The starting design is a helical minibinder of 73 residues that lays its third and fourth helices against the strands and a short helical stretch of its target, a CS domain-containing protein from Hemiptera.

Target sequence: MAVSHFDEKSGIIPCNTEWGRWWQTVDELHIEITLPVNTKSKDVKVNVTNSSITCQILGKPLFSGNLFRKVRADDTLWTLEDNGTLLNIVLTKADYSNKENVWEAIMEDGSFKADPITYIEMMKKMDLEKLQMKIL

Starting binder: SALEIFRAVMRNPDARRLYYALLEEHEKAGGRLVSKEVAQGLLAQAKTKESRELFRRYIKIFRQAQRAREAAQ

Structure prediction before any mutation:
């Protein structure tokens, strides 16, 4: 049952972390965080600048620091899903048209770094996405 | 494409409801950029994960297009 539901989201290459997972597309970085049940919007504090992120849940810091690459802070949105058990933060890459748009990690210091196999698969998927965009 | 996303929003009743709410906020702002905070608030009102993702994608396009218009004049 859970595997079949996960397969409905096939087409992403997730990097697993202690708090959840992240993945990326040509123009977005998606951060999924598992939360206690019934977490409300007021319990979530996400602050993003063009070069940094701070995330606090229920008053406790989850992570904070400089991002691996620049983002468009004004495009940052987050949602609560599954009765407050999942936080989805979506960052918009500042320059996704450039060959340096693939993220190796979430943070500049290397935190939440994709393992080499995952990173290679992410690069392959990004190359395919870019090719499809040029054809259309 | 932007058109495909718009069509998907209009086919989804919950996302369509939020689209009209976004237009109302845009009019309240005098045709200016709807703030990130207002957009975040509307997005939180989506009733399903599907409608929320559709509307999120639309908000991004809507706000990007508005920023481009305001930068041009």
């Amino acid at each position: 049952m859970a595997v079949s539901h996960f397969d409905e989201k096939s087409g992403i290459i997730p990097c697993n972390t202690e708090w959840g997972r992240w993945w990326q597309t040509v123009d977005e970085l998606h951060i999924e965080i598992t939360l206690p049940v019934n977490t409300k919007s007021k319990d979530v504090k996400v602050n993003v600048t063009n070069s940094s992120i701070t995330c606090q849940i229920l008053g406790k810091p989850l992570f904070s620091g400089n991002l691996f690459r620049k983002v468009r802070a004004d495009d940052t949105l987050w949602t609560l899903e599954d009765n407050g058990t999942l936080l989805n933060i979506v960052l918009t890459k500042a320059d996704y048209s450039n060959k340096e748009n693939v993220w190796e990690a979430i943070m500049e210091d290397g935190s939440f770094k994709a393992d080499p196999i995952t990173y290679i698969e992410m690069m392959k998927k990004m190359d395919l996405e870019k090719l499809q965009m040029k054809i259309l | 494409s932007a058109l495909e996303i718009f069509r998907a929003v209009m086919r989804n009743p919950d996302a369509r409801r939020l689209y009209y709410a976004l237009l109302e906020e845009h009019e309240k702002a005098g045709g200016r950029l709807v703030s990130k905070e207002v957009a975040q608030g509307l997005l939180a009102q989506a009733k399903t994960k599907e409608s929320r993702e559709l509307f999120r994608r639309y908000i991004k396009i809507f706000r990007q297009a508005q920023r481009a218009r305001e930068a041009a004049q």

On the binder's third helix, Lys36 and Gln40 hydrogen-bond to the target backbone, while Leu43 rests against target Leu77 and Thr79. The fourth helix offers positive charges to acidic target residues: Arg52 to Glu81, Arg56 to Glu28, Lys60 to Asp27 and Glu28, Arg63 to Asp74, and Arg67 to Asp74 and Asp75. All structures and outcomes here are computed and await experimental confirmation.

## Round 1

Changing binder lysine 49 to threonine, lysine 60 to tyrosine and arginine 67 to valine leaves the predicted hold far looser than at the start. The variant cannot be placed reliably on the target. Removing the salt bridges of Lys60 and Arg67 is a likely cause, and the starting design stays.

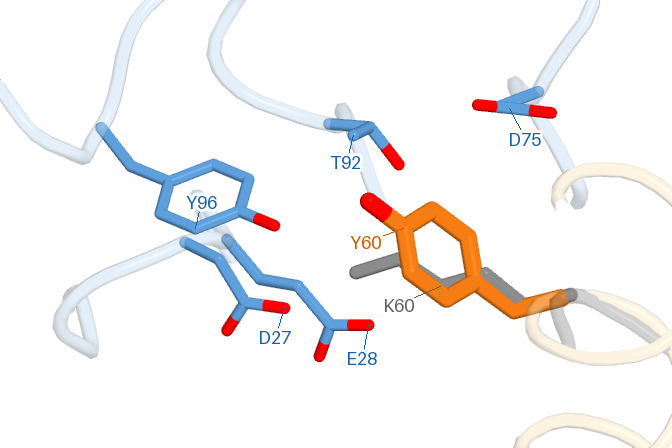
Lysine 60 to tyrosine, overlaid on the earlier pose near target Asp27 and Glu28, with the old side chain gray, the new one orange and target residues blue. Throughout, dashed lines are the polar contacts of just the one model drawn; only those that persist from model to model count as bonds in the text.

## Round 2

Judged against the starting design, glutamate 24 to alanine with lysine 49 to arginine confers improved predicted binding. Lys49 only grazes target Glu81, whereas the longer arginine lies against it and forms a salt bridge with target Glu32. This plausibly explains the gain, although position 24, without lasting target contact, may also contribute. Both substitutions are kept.

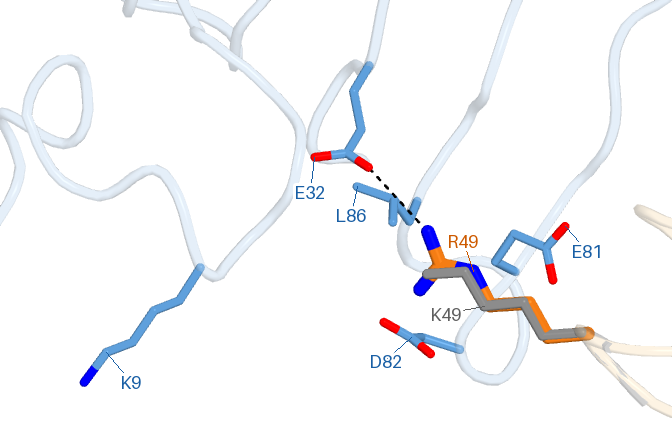
Lysine 49 to arginine, near target Glu32 and Glu81.

## Round 3

Versus the best design so far, a variant taking arginine 56 to methionine, lysine 60 to tryptophan and arginine 63 to lysine is expected to bind far worse. No dependable pose emerges, probably because neither methionine nor tryptophan can balance the charge of target Asp27 and Glu28.

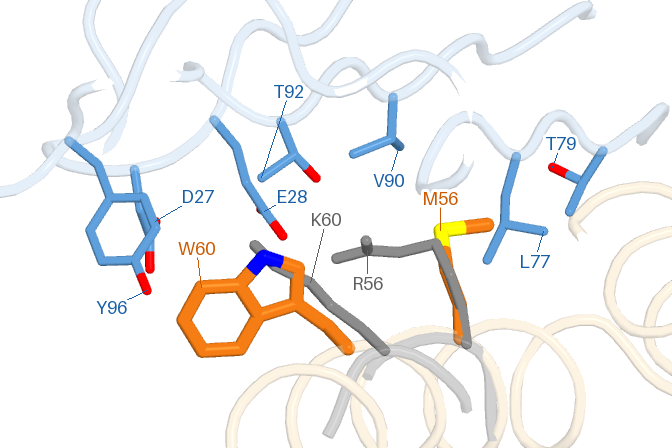
Arginine 56 to methionine and lysine 60 to tryptophan, near target Asp27, Glu28 and Val90.

## Round 4

Changing tyrosine 19 to phenylalanine, isoleucine 59 to valine and arginine 63 to methionine makes the modelled hold tighter than in the best design so far, and all three carry forward. Met63 gives up arginine's bonds to target Asp74, Val59 draws back from target Leu77, and position 19 stays off the interface. Binder Lys36 gains hydrogen bonds to the backbone of target Asp74 and Thr76, but packing is lost elsewhere, so the contacts explain the gain poorly.

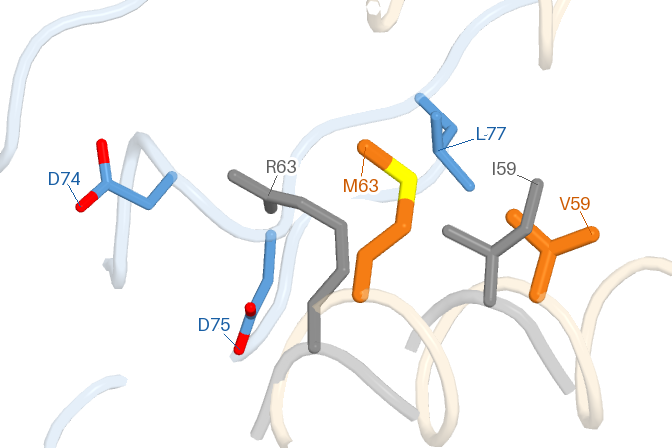
Arginine 63 to methionine and isoleucine 59 to valine, near target Asp74, Asp75 and Leu77.

## Round 5

Judged against the best design so far, leucine 33 to valine, lysine 36 to glutamine, methionine 63 to arginine and glutamine 66 to threonine together improve computed binding. Of lysine's contacts, Gln36 keeps only the hydrogen bond to the target's Thr76 backbone. The restored Arg63 bonds to the backbone of target Asp74, and binder Leu43 regains target Leu77. Positions 33 and 66 have no persistent partner. No single substitution can be credited, and all four are kept.

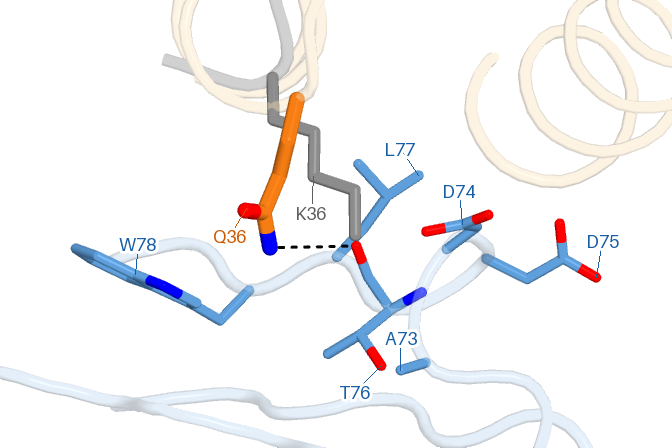
Lysine 36 to glutamine, near target Ala73, Asp74 and Thr76.

## Round 6

Versus the best design so far, the combination of alanine 39 to serine, arginine 49 to leucine, arginine 52 to isoleucine and glutamate 53 to leucine is predicted to bind worse. The binder shifts, with Ile52 meeting target Thr79 and Leu53 meeting target His5. This nonpolar packing apparently fails to repay the loss of the arginines' salt bridges to target Glu81.

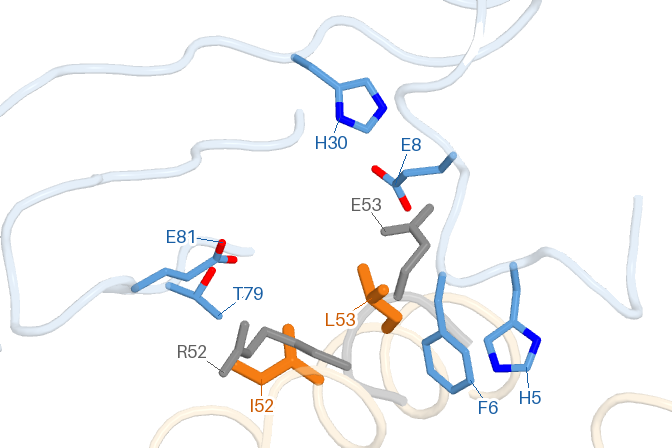
Arginine 52 to isoleucine and glutamate 53 to leucine, near target His5, Thr79 and Glu81.

## Round 7

Changing glutamate 4 to tryptophan, glutamine 36 to threonine, leucine 43 to isoleucine and arginine 52 to asparagine loosens the predicted hold relative to the best design so far. Thr36 loses the hydrogen bond to target Thr76, Ile43 keeps target Thr79 but releases Leu77, and Asn52 cannot form a salt bridge with target Glu81. Shorter reach, altered branching and lost charge may each contribute.

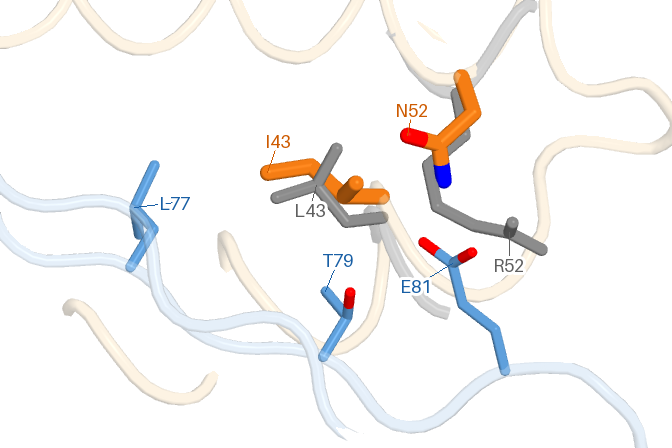
Leucine 43 to isoleucine and arginine 52 to asparagine, near target Leu77, Thr79 and Glu81.

## Round 8

Judged against the best design so far, arginine 56 to glycine with valine 59 to isoleucine greatly diminishes expected binding. The binder's placement becomes uncertain. Earlier designs accommodate Ile59, so suspicion falls on glycine, which removes the salt bridge to target Glu28 and the packing against target Val90, and tends to destabilize helices.

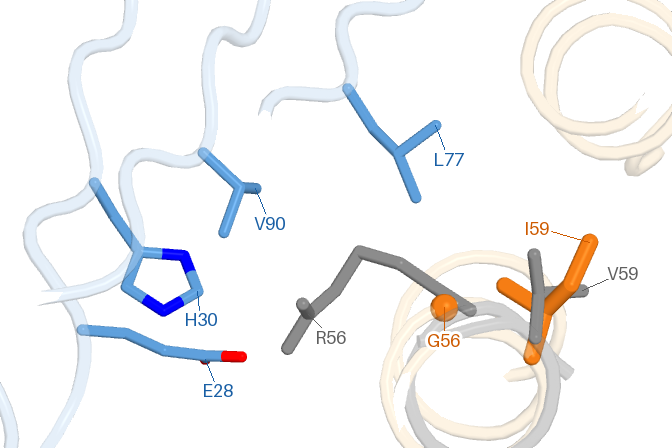
Arginine 56 to glycine and valine 59 to isoleucine, near target Glu28, Leu77 and Val90.

## Round 9

Versus the best design so far, a variant taking glutamate 4 to aspartate, alanine 39 to lysine, glutamate 53 to methionine and lysine 60 to leucine is computed to bind far worse. It has no trustworthy pose. Of the replaced residues, Lys60 is the most engaged, pairing with target Asp27 and Glu28 and hydrogen-bonding to Thr92. Leucine can do neither, which may account for the loss.

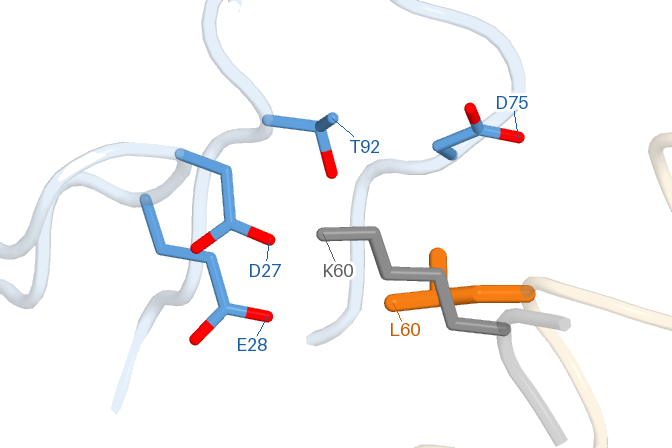
Lysine 60 to leucine, near target Asp27, Glu28 and Thr92.

## Round 10

Changing alanine 8 to lysine, tyrosine 20 to phenylalanine, glutamine 36 to lysine and glutamine 64 to glutamate leaves the modelled hold looser than in the best design so far. Lys36 trades target Thr76 for Ala73 and Asp74. Glu64 gains a salt bridge with target Arg72 but sets a negative charge beside target Asp75, glutamine's former hydrogen-bond partner. Either exchange could be costly.

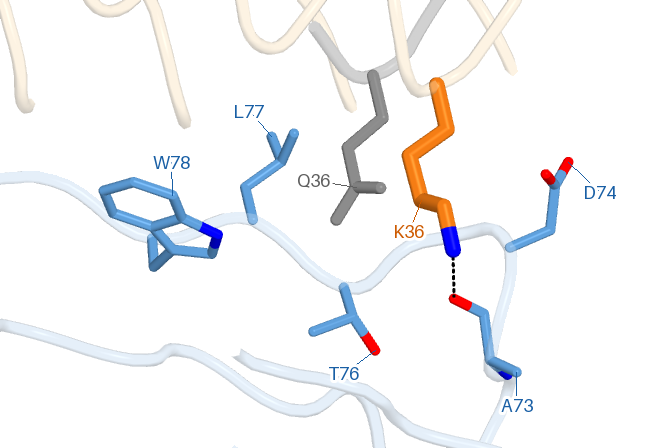
Glutamine 36 to lysine, near target Ala73, Asp74 and Thr76.

## Round 11

Judged against the best design so far, tyrosine 20 to phenylalanine, alanine 21 to methionine, glutamine 36 to valine and glutamine 64 to arginine together diminish predicted binding. Valine's side chain cannot hydrogen-bond to target Thr76. Arg64 pairs with target Asp75 but approaches target Arg72. With neighbours of both signs, position 64 may be better served by a neutral amide than by either charge.

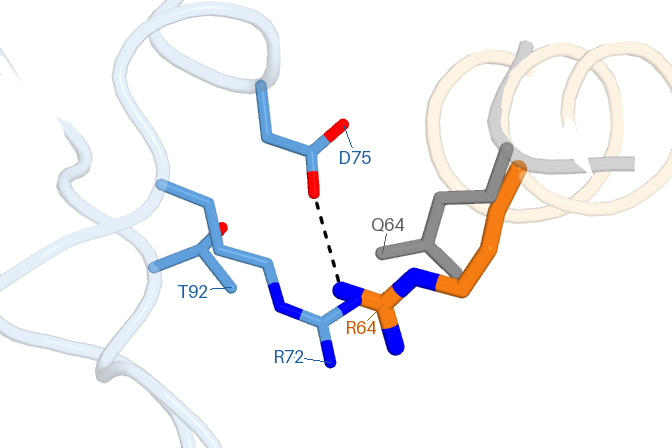
Glutamine 64 to arginine, near target Arg72 and Asp75.

## Round 12

Versus the best design so far, the combination of serine 1 to asparagine, alanine 44 to glycine, arginine 57 to lysine and threonine 66 to valine is expected to bind far worse. None of these positions consistently touches the target, before or after. Binder Arg67 loses target Asp74, which hardly explains so large a fall. Glycine may weaken the third helix.

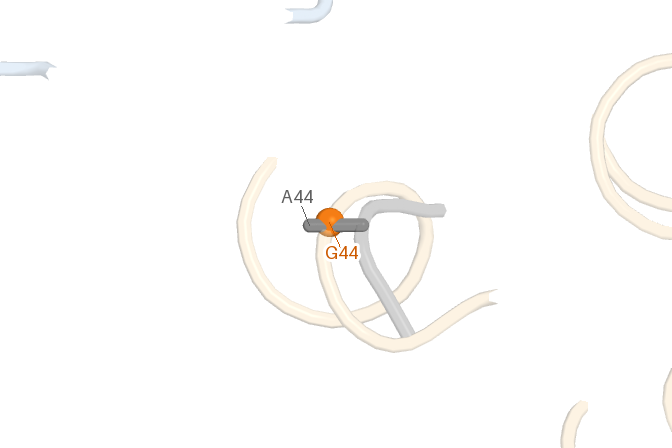
Alanine 44 to glycine, with no target residue near enough to draw.

## Round 13

Changing glutamate 4 to leucine, arginine 56 to asparagine, lysine 60 to tyrosine and arginine 67 to glycine leaves the computed hold far looser than in the best design so far. No convincing arrangement of the complex is found, presumably because the fourth helix loses its charged partners for target Asp27, Glu28 and Asp75 at once.

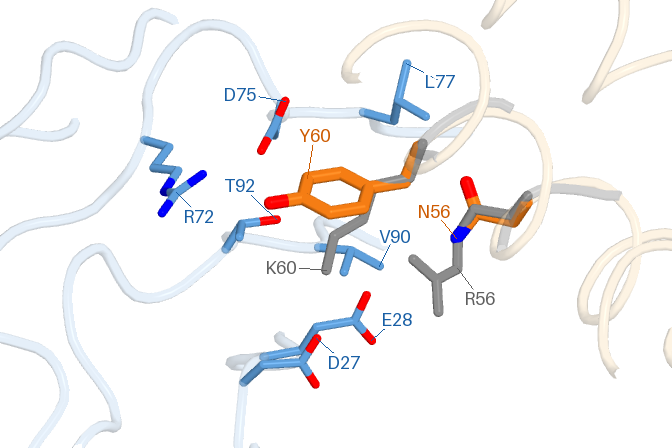
Lysine 60 to tyrosine and arginine 56 to asparagine, overlaid on the earlier pose near target Asp27 and Glu28.

## Round 14

Judged against the best design so far, glutamate 4 to aspartate, glutamine 36 to tyrosine and arginine 49 to alanine confer sharply diminished predicted binding. Tyr36 leans on target Leu77 and hydrogen-bonds to target Trp78 instead of the Thr76 backbone. Ala49 forfeits the salt bridge with target Glu81, and Asp4 loses a faint contact with target Leu136. The tyrosine's new contacts seem insufficient compensation.

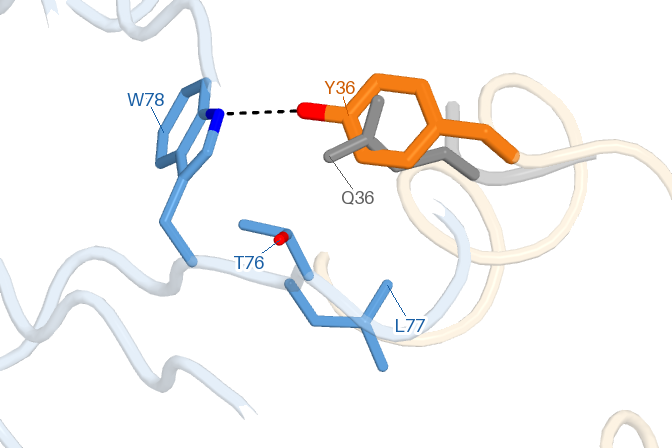
Glutamine 36 to tyrosine, near target Thr76, Leu77 and Trp78.

## Round 15

Versus the best design so far, alanine 39 to methionine with glutamate 50 to arginine is modelled to bind far worse. Arg50 newly reaches target Phe6, while Met39, like alanine, merely brushes target Leu77. Binder Gln36 replaces Gln40 against that leucine, hinting that methionine's bulk disturbs the third helix's seating. The size of the loss remains unexplained.

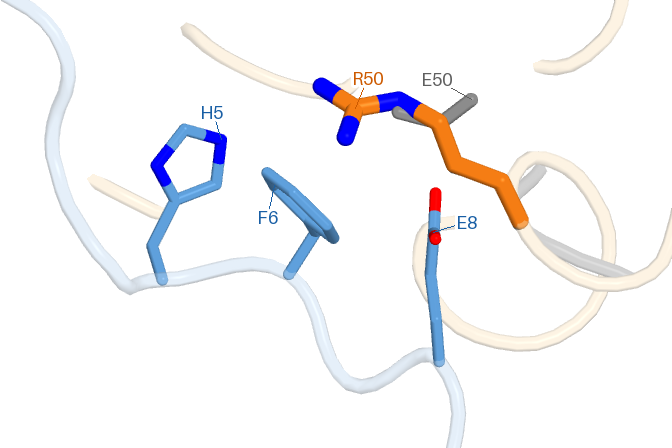
Glutamate 50 to arginine, near target His5, Phe6 and Glu8.

## Round 16

Changing glutamine 36 to phenylalanine, arginine 56 to valine, arginine 63 to glutamate and arginine 67 to phenylalanine makes the expected hold far looser than in the best design so far. The pose is unresolved. The new side chains can neither donate hydrogen bonds to the target backbone nor pair with target Glu28 and Asp75, and Glu63 may be repelled by target Asp74.

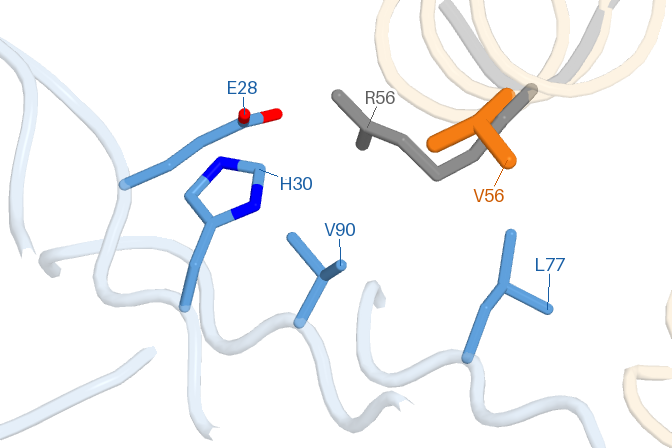
Arginine 56 to valine, overlaid on the earlier pose near target Glu28 and Val90.

## Round 17

Judged against the best design so far, alanine 8 to glutamate, arginine 11 to lysine and glutamine 36 to lysine together diminish computed binding. Positions 8 and 11 stay clear of the target. As in round 10, Lys36 leaves target Thr76 for Ala73 and Asp74, and binder Arg67 loses its bond to the Asp74 backbone. The repetition suggests that glutamine suits this design better.

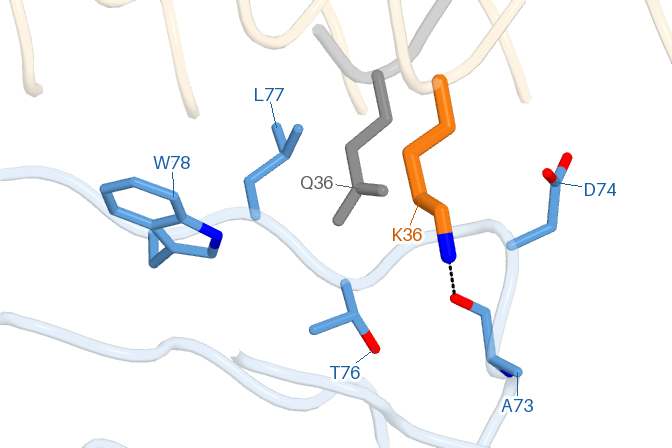
Glutamine 36 to lysine, beside target Ala73, Asp74 and Thr76.

## Round 18

Versus the best design so far, a variant taking glutamate 4 to arginine, glutamine 36 to leucine, glutamate 53 to methionine and lysine 60 to arginine is predicted to bind worse. Arg60 preserves the salt bridges with target Asp27 and Glu28, but the binder shifts. Leu36 settles against target Asp74 and Leu77, and Met53 against target Phe6 and Glu8. This packing apparently does not offset the hydrogen bonds lost to target Thr76 and Thr92.

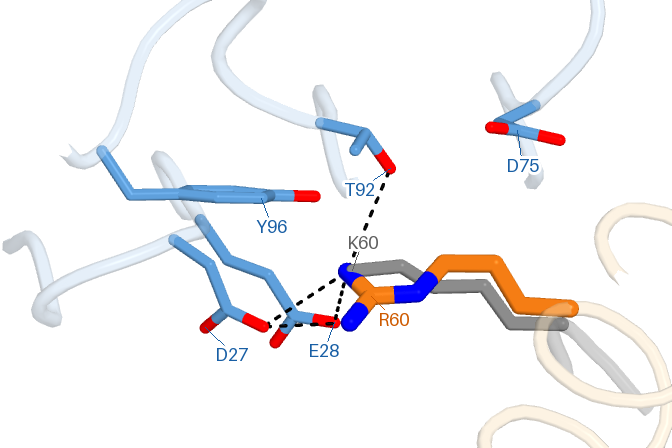
Lysine 60 to arginine, near target Asp27, Glu28 and Thr92.

## The resulting design

The best design overall comes from round 5. It is predicted to bind far better than the start, with a confidently modelled interface, and carries the substituted residues Phe19, Ala24, Val33, Gln36, Arg49, Val59 and Thr66.

Final binder: SALEIFRAVMRNPDARRLFYALLAEHEKAGGRVVSQEVAQGLLAQAKTRESRELFRRYVKIFRQATRAREAAQ

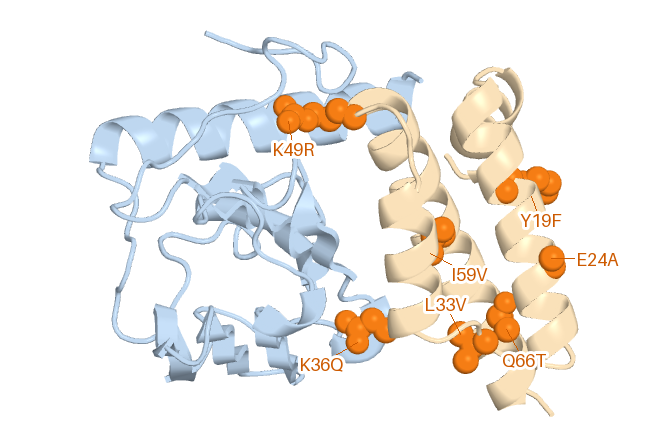
The whole final complex, with the target pale blue, the binder pale orange and side chains that differ from the start as orange spheres.

The predictions favor, above all, a positively charged face on the binder's fourth helix. Arg56 and Lys60 appear to anchor it at target Asp27 and Glu28: every variant lacking either charge loses a reliable pose, although neither position is changed alone. Long basic side chains also seem preferred at binder positions 49 and 52, facing target Glu81. Arg63 and Arg67 engage the target around Asp74 and Asp75, though an improved design with Met63 suggests some freedom at that position.

On the third helix, the favored arrangement has Gln36 and Gln40 hydrogen-bonding to the backbone of target Thr76 and Trp78, with Leu43 covering target Leu77 and Thr79. A neutral amide likewise appears to suit binder position 64, between target Arg72 and Asp75.

The predictions argue against trading these salt bridges and hydrogen bonds for nonpolar packing and, more tentatively, against glycine within the interface helices or a bulky side chain at binder position 39.